Substitutions in a minibinder against a nuclear transport factor 2 family protein

The target is a nuclear transport factor 2 family protein from Ilumatobacter sp.

Target sequence: MAGDAHDTITRFWEIQDRGDYAPLADLFADDAQVVDPVYGTFTGGEAIAGFFTMMNTEMAKVGATFRLVDLAGDDEAAWAQWEVTTTDGRPPRQGVGVYRVSNGRLTYYKDYMNA

Starting binder: MDLYDKYKDKKEEKKKLIKEKKKIEKEVKEDEEEAIKKGIGYDDPEFNKKLEKKMNKFFKILKKLEKLN

The two are predicted to dock like this:
Amino acid sequence: MAGDAHDTITRFWEIQDRGDYAPLADLFADDAQVVDPVYGTFTGGEAIAGFFTMMNTEMAKVGATFRLVDLAGDDEAAWAQWEVTTTDGRPPRQGVGVYRVSNGRLTYYKDYMNA
Amino acid sequence: MDLYDKYKDKKEEKKKLIKEKKKIEKEVKEDEEEAIKKGIGYDDPEFNKKLEKKMNKFFKILKKLEKLN
């Protein structure tokens, strides 16, 4: 049975697949937090919007494409296994995003990526 | 070893790895549920360290599964 976090992350990946990161910020609560393994921690709606706008620029530099491999979740938390490929000759990298949702909005999002 | 034995061994190893993968997913979910009850975020040092260990195990399993395909 699906839940709020599962459904929210399904939308997250649908929006991301359109090729523009900036709208992802709209899924987050005003007091949410994003933790990125490369760029650090972003707290609050303004910082998170800046992060996703920056992601458009940074991912374009390396021709990055993210592919959703697996998605699991319930009402409160979700998990997305993904793979990123780039056009700069690097091998594909695998990752996991962990997410928390409250009142239909993302409150936490943390990405992990292997070496 | 003949082809049937290789197929059977590969199938059994894959099944074991998928079971281990699902166990880690469940453990992470339980850790997150506990953290939510305590108001603890992903940047909490002790929670972060715990998740890092489980993510490392998870990624090792993914690598092994990839080699079996």
């Amino acid at each position: 049975m699906a839940g709020d976090a599962h459904d929210t992350i399904t939308r997250f990946w649908e929006i991301q697949d359109r090729g523009d990161y900036a709208p992802l910020a709209d899924l987050f609560a005003d007091d949410a937090q994003v933790v990125d393994p490369v760029y650090g921690t972003f707290t609050g709606g303004e910082a998170i919007a800046g992060f996703f706008t920056m992601m458009n620029t940074e991912m374009a530099k390396v021709g990055a494409t993210f592919r959703l491999v697996d998605l699991a979740g319930d009402d409160e938390a979700a998990w997305a296994q993904w793979e990123v490929t780039t056009t700069d000759g690097r091998p594909p990298r695998q990752g996991v995003g962990v997410y928390r949702v409250s009142n239909g909005r993302l409150t936490y999002y943390k990405d992990y990526m292997n070496a | 070893m003949d082809l049937y034995d290789k197929y059977k061994d590969k199938k059994e190893e894959k099944k074991k790895l998928i079971k281990e993968k699902k166990k880690i997913e469940k453990e992470v979910k339980e850790d997150e549920e506990e953290a939510i009850k305590k108001g603890i975020g992903y940047d909490d040092p002790e929670f972060n360290k715990k998740l890092e260990k489980k993510m490392n195990k998870f990624f090792k399993i993914l690598k092994k599964l990839e080699k079996l395909n």

All structures and binding outcomes here come from computation, and none has been measured.

Lys63, in the binder's second helix, has no steady target contact. Is binding weaker or stronger with asparagine in its place? Stronger, by prediction. Asn63 hydrogen-bonds to the target's Asn114, probably adding an anchor. This mutant becomes the parent sequence, the best so far and the basis for further substitutions.

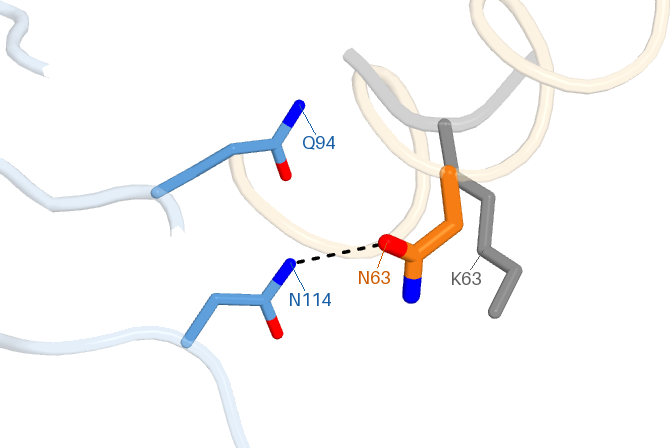
Asparagine (orange) in place of Lys63 (gray), with the target's Gln94 and Asn114 (blue). Only one of the repeated predictions is pictured each time, with dashes for its possible hydrogen bonds; the text follows the consensus of the predictions, so the two can differ.

In the binder's loop, the backbone of Ile40 hydrogen-bonds to the target's Arg100. What is the expected effect of leucine here? Much weaker binding. The mutant cannot be placed reliably on the target, and the contacts do not explain why.

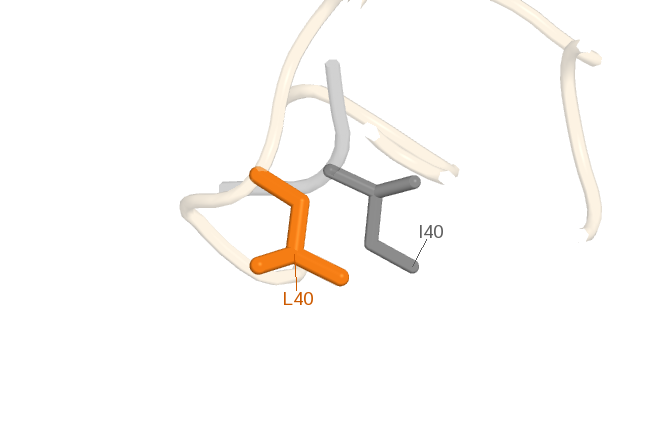
Leucine in place of Ile40, overlaid on the parent's pose.

Neighboring Gly41 only grazes the target's Arg100 and Tyr108. With alanine in its place, would the complex be more or less stable? Far less stable, in the model. Ala41 finds no lasting contact, and Ile40 loses its hydrogen bond. The loop may need a backbone shape that glycine adopts most easily.

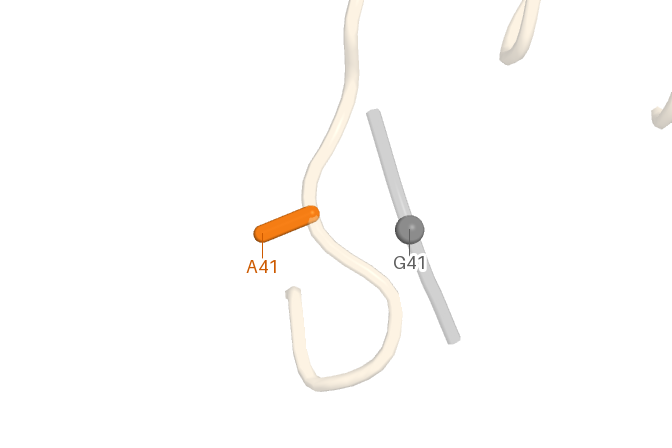
Alanine in place of Gly41, with the parent overlaid on the mutant's pose.

The loop's Tyr42 lies against the target's Val98, Arg100, Tyr108 and Lys110 and hydrogen-bonds to the Tyr99 backbone, while the second helix's Phe58 covers the target's Trp79, Gln81 and Val96. Would glutamate in place of Tyr42 and valine in place of Phe58 improve the binder? Probably not; it looks far worse, with no dependable pose. Burying a charge or shrinking a hydrophobic contact could each be responsible.

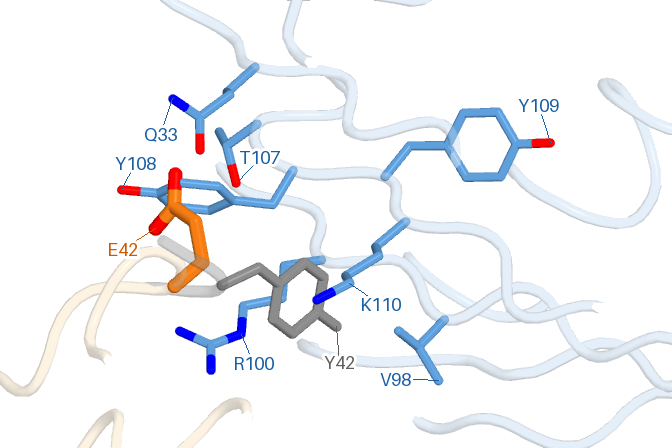
Glutamate in place of Tyr42, overlaid on the parent's pose near the target's Val98, Arg100, Tyr108 and Lys110.

The first helix's Lys29 brushes the target's Asp74; in the second helix, Glu52 brushes the target's Tyr112 and Glu66 sits near its like-charged Glu83. Would a mutant with isoleucine, aspartate and asparagine in their respective places beat the parent sequence? Most likely, yes. Ile29 rests on the target's Ala72 and Trp79, Asp52 forms a salt bridge with Lys110 and a hydrogen bond with Tyr112, and Asn66 hydrogen-bonds to Gln94. Any of these could help, and all three substitutions are carried forward.

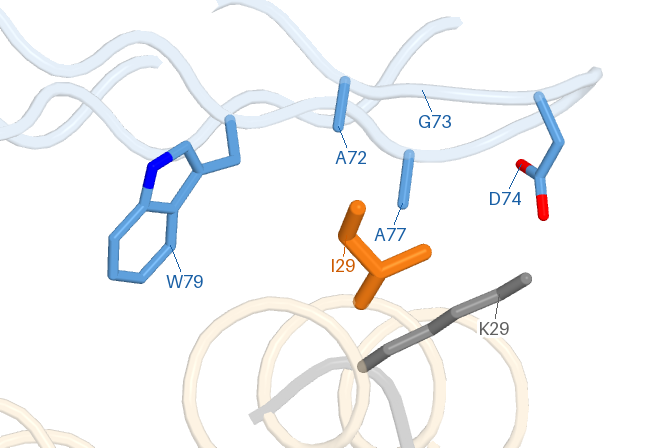
Isoleucine in place of Lys29, with the target's Ala72, Asp74 and Trp79.

The first helix's Glu33 lies near the target's acidic Asp74 and Glu76, and the second helix's Leu51 touches its Tyr112. True or false: arginine in place of Glu33 with tyrosine in place of Leu51 would favor binding. False; predicted binding falls sharply. Arg33 pairs with the target's Asp74 and Tyr51 contacts its Val98 and Tyr112, but the binder's Asp52 loses its salt bridge. The bulky ring may crowd that region, though neither substitution is tested alone.

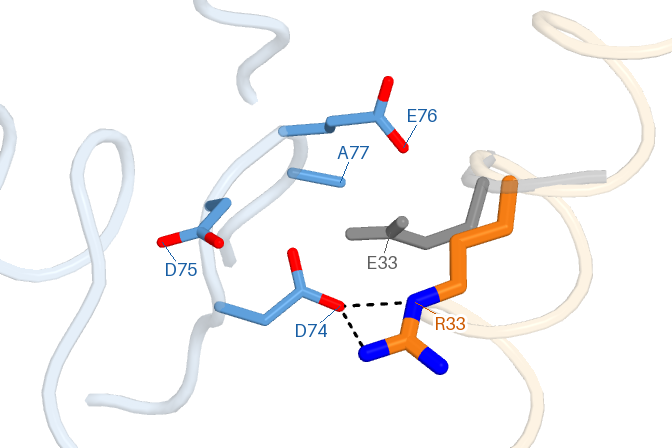
Arginine in place of Glu33, with the target's Asp74 and Glu76.

Leu3, early in the binder's first helix, makes no lasting target contact. Weaker or stronger with glutamate there? Neither, by prediction, presumably because Glu3 also stays off the interface. The parent sequence stands.

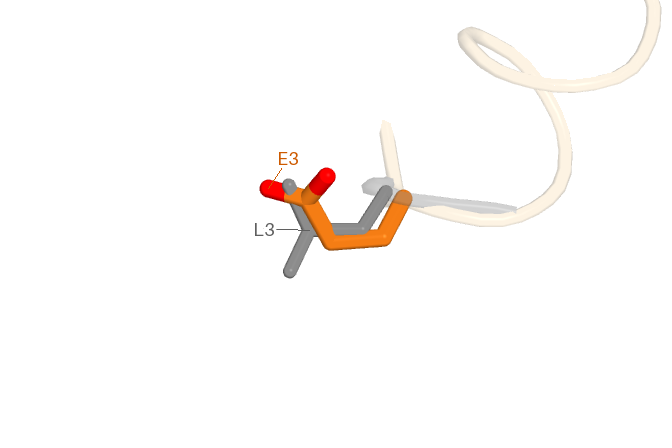
Glutamate in place of Leu3, with no target residue nearby.

The binder's Asn66 hydrogen-bonds to the target's Gln94. How is leucine in its place expected to affect binding? Hardly at all. Leu66 only skims Gln94, so that bond seems dispensable. Asparagine stays.

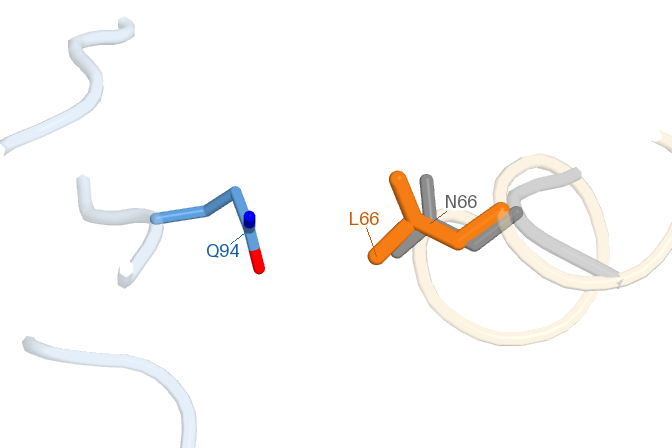
Leucine in place of Asn66, with the target's Gln94.

The second helix's Phe59 spans the target's Gly95, Val96, Tyr112, Met113 and Asn114. With alanine in its place, plus leucine again in place of Asn66, is the complex more or less stable? Less stable, as computed. Ala59 keeps only the target's Tyr112 and Met113, while Leu66 meets its Pro92 and Arg93. Since Leu66 alone is neutral, the missing ring is the likely cause.

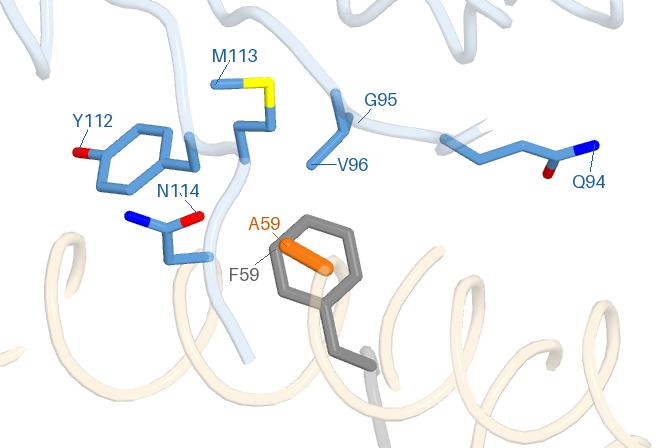
Alanine in place of Phe59, with the target's Gly95, Val96, Tyr112, Met113 and Asn114.

The binder's Ile29 rests on the target's Ala72 and Trp79. Would lysine in its place make the binder better? Probably not; it looks much worse. Lys29 scarcely reaches the target's Asp74, and nearby binder residues lose contact with Ala72 and Val98. This patch apparently rewards hydrophobic packing over a possible charge pair.

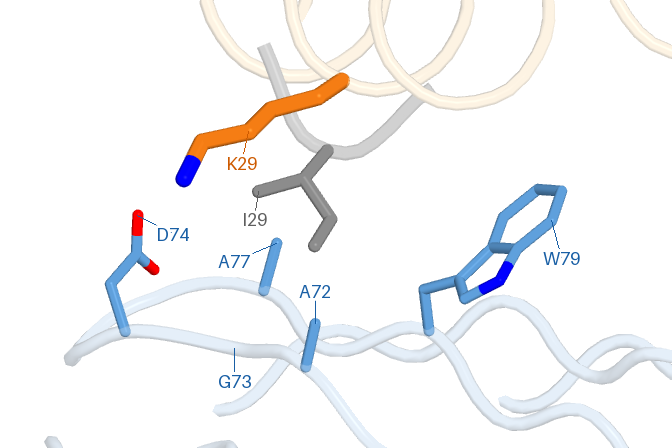
Lysine in place of Ile29, with the target's Ala72, Asp74 and Trp79.

The binder's Asp52 bonds with the target's Lys110 and Tyr112. Would arginine in its place beat the parent sequence? Probably not; it would fall far short, and no reliable pose emerges. A long, positive side chain plausibly repels Lys110 where aspartate attracts it.

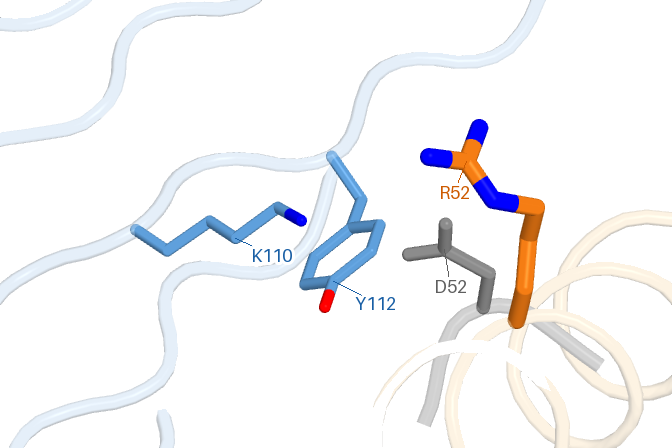
Arginine in place of Asp52, with the target's Lys110 and Tyr112.

The first helix's Glu25 touches the target's Ala72 and Trp79 near acidic Asp70, and Glu33 faces its Asp74 and Glu76. True or false: alanine in place of Glu25 with lysine in place of Glu33 would favor binding. True, the model predicts. Ala25 keeps the Trp79 contact, Lys33 forms a salt bridge with Asp74, and the binder's Lys21 gains one with Asp70. Relief of charge repulsion probably helps, though the credit cannot be divided. This is the new parent sequence.

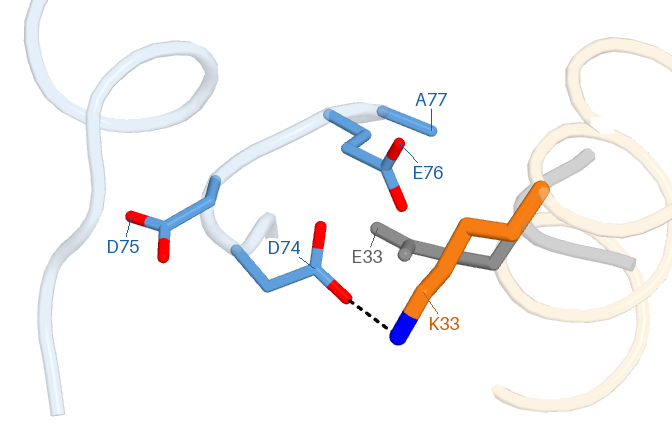
Lysine in place of Glu33, with the target's Asp74 and Glu76.

The binder's Lys33 now pairs with the target's Asp74, while Gly41 grazes its Arg100 and Tyr108. Weaker or stronger with proline in place of Lys33 and methionine in place of Gly41? Much weaker, by prediction. Neither newcomer holds a target contact, and Ile40 loses its hydrogen bond. Proline may disrupt the helix, methionine may distort the loop, or both.

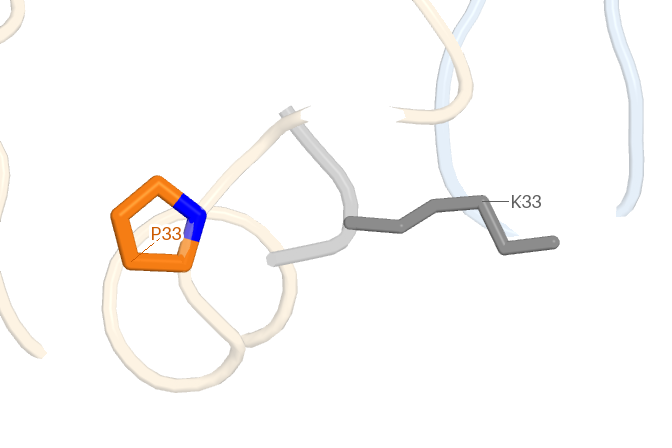
Proline in place of Lys33, with the parent overlaid on the mutant's pose.

The second helix's Met55 lies on the target's Val96 and Tyr112. What is the expected effect of alanine in its place? Stronger binding. Ala55 keeps only Tyr112, but the binder's Val28, Glu32 and Tyr42 all gain contact with the target's Val98. The smaller side chain may let the binder settle closer. It joins the parent sequence.

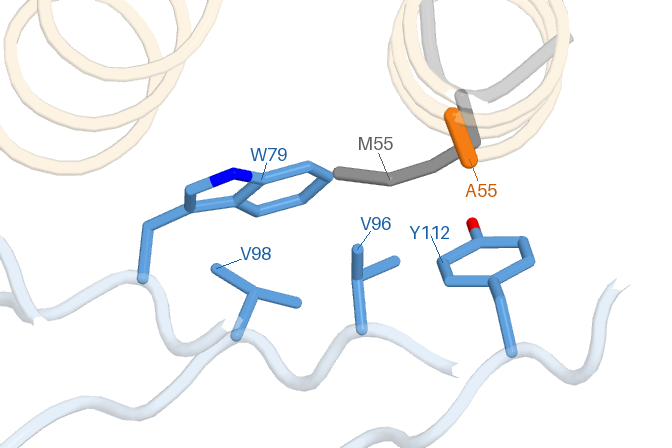
Alanine in place of Met55, with the target's Trp79, Val96, Val98 and Tyr112.

The first helix's Asp5 has no steady target contact, whereas Leu51 touches the target's Val98 and Tyr112. Would lysine in place of Asp5 and isoleucine in place of Leu51 make the complex more or less stable? About equally stable, in the model. Lys5 remains unengaged and Ile51 makes lighter contact, so a similar-sized aliphatic residue seems tolerated. Neither is kept.

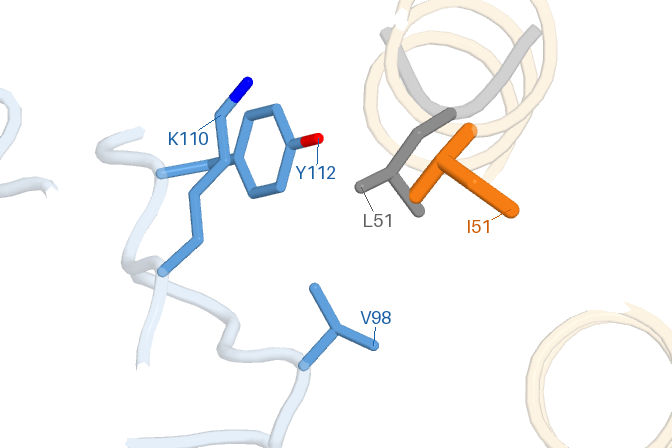
Isoleucine in place of Leu51, with the target's Val98, Lys110 and Tyr112.

Would phenylalanine in place of Leu51, against the same target residues, improve the binder? Probably not; it looks worse. Phe51 loses Val98 and only brushes Tyr112, suggesting that a rigid ring fits poorly here.

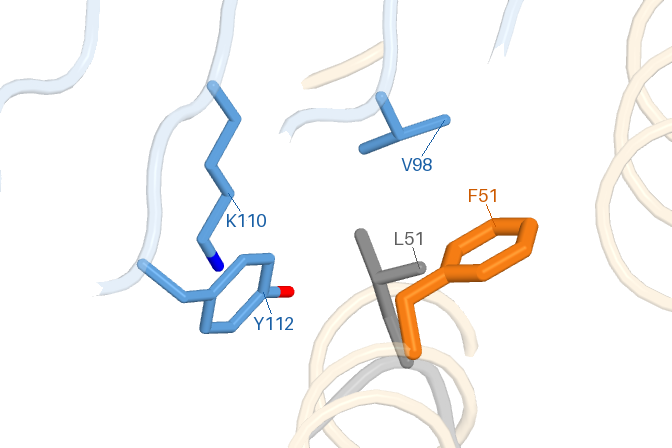
Phenylalanine in place of Leu51, with the target's Val98, Lys110 and Tyr112.

The first helix's Glu32 touches the target's Ala77 and Val98 and forms a salt bridge with its Arg100. Would arginine there, with alanine in place of Leu51 beside the target's Val98 and Tyr112, beat the parent sequence? Probably not; it would fall far short. Arg32 adds contact with the target's Tyr108 but forfeits the salt bridge, Ala51 scarcely reaches Tyr112, and Ile40 loses its hydrogen bond. Charge reversal and lost packing are both plausible causes.

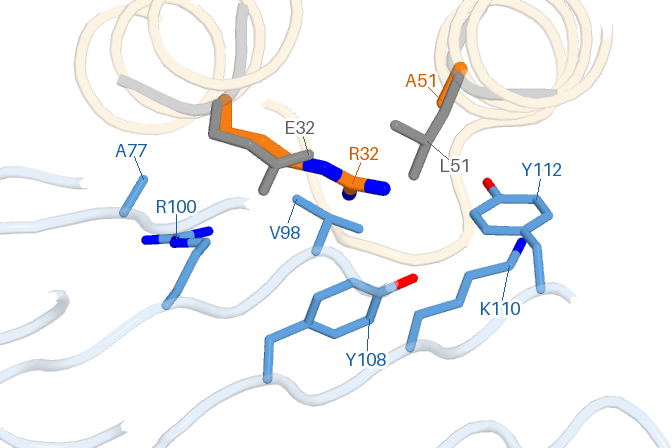
Arginine in place of Glu32 and alanine in place of Leu51, with the target's Ala77, Val98, Arg100 and Tyr112.

In the first helix, Lys10 holds no target contact and Lys21 bonds with the target's Asp70 and Gln81; the loop's Tyr42 covers its Val98, Arg100, Tyr108 and Lys110. True or false: proline, methionine and alanine in their respective places would favor binding. False; predicted binding is about unchanged. Pro10 stays unengaged, Met21 skims Gln81, and Ala42 keeps Arg100 and Tyr108. The lost contacts may be dispensable, or offset by gains such as a hydrogen bond from the binder's Asn48 to Tyr108. The parent sequence stands.

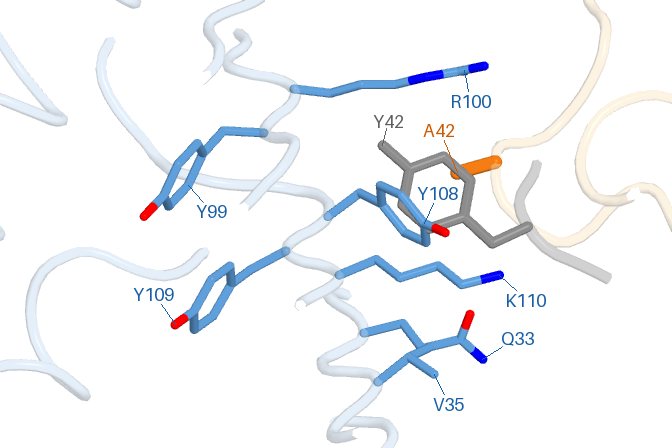
Alanine in place of Tyr42, with the target's Arg100, Tyr108 and Lys110.

The best design is therefore the mutant that introduced Ala55, also carrying Ala25, Ile29, Lys33, Asp52, Asn63 and Asn66. It is predicted to bind far better than the starting binder.

Final binder: MDLYDKYKDKKEEKKKLIKEKKKIAKEVIEDEKEAIKKGIGYDDPEFNKKLDKKANKFFKILNKLNKLN

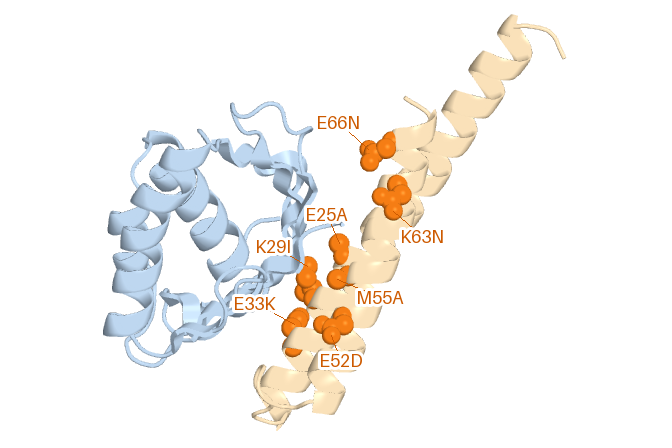
The final complex, with the target pale blue, the binder pale orange and the substituted side chains as orange spheres.

The predictions favor hydrophobic cover for the target's sheet around Trp79, Val96, Val98 and Tyr112. On the binder, that means isoleucine at 29, leucine or isoleucine at 51, a small residue at 55 and phenylalanine at 59; Phe58 also packs there but is never tested alone. They favor matched charges around this patch: Asp52 by the target's Lys110 and, on evidence from combined substitutions, Glu32 by its Arg100, Lys33 by its Asp74 and no acid at 25. Asn63 supplies a useful hydrogen bond, while positions 3, 5, 10, 21 and 66 appear more forgiving, and 42 accepts alanine in combination. The predictions argue against lysine at 29, arginine at 52, aromatic rings at 51, and even modest changes to the loop's Ile40 and Gly41.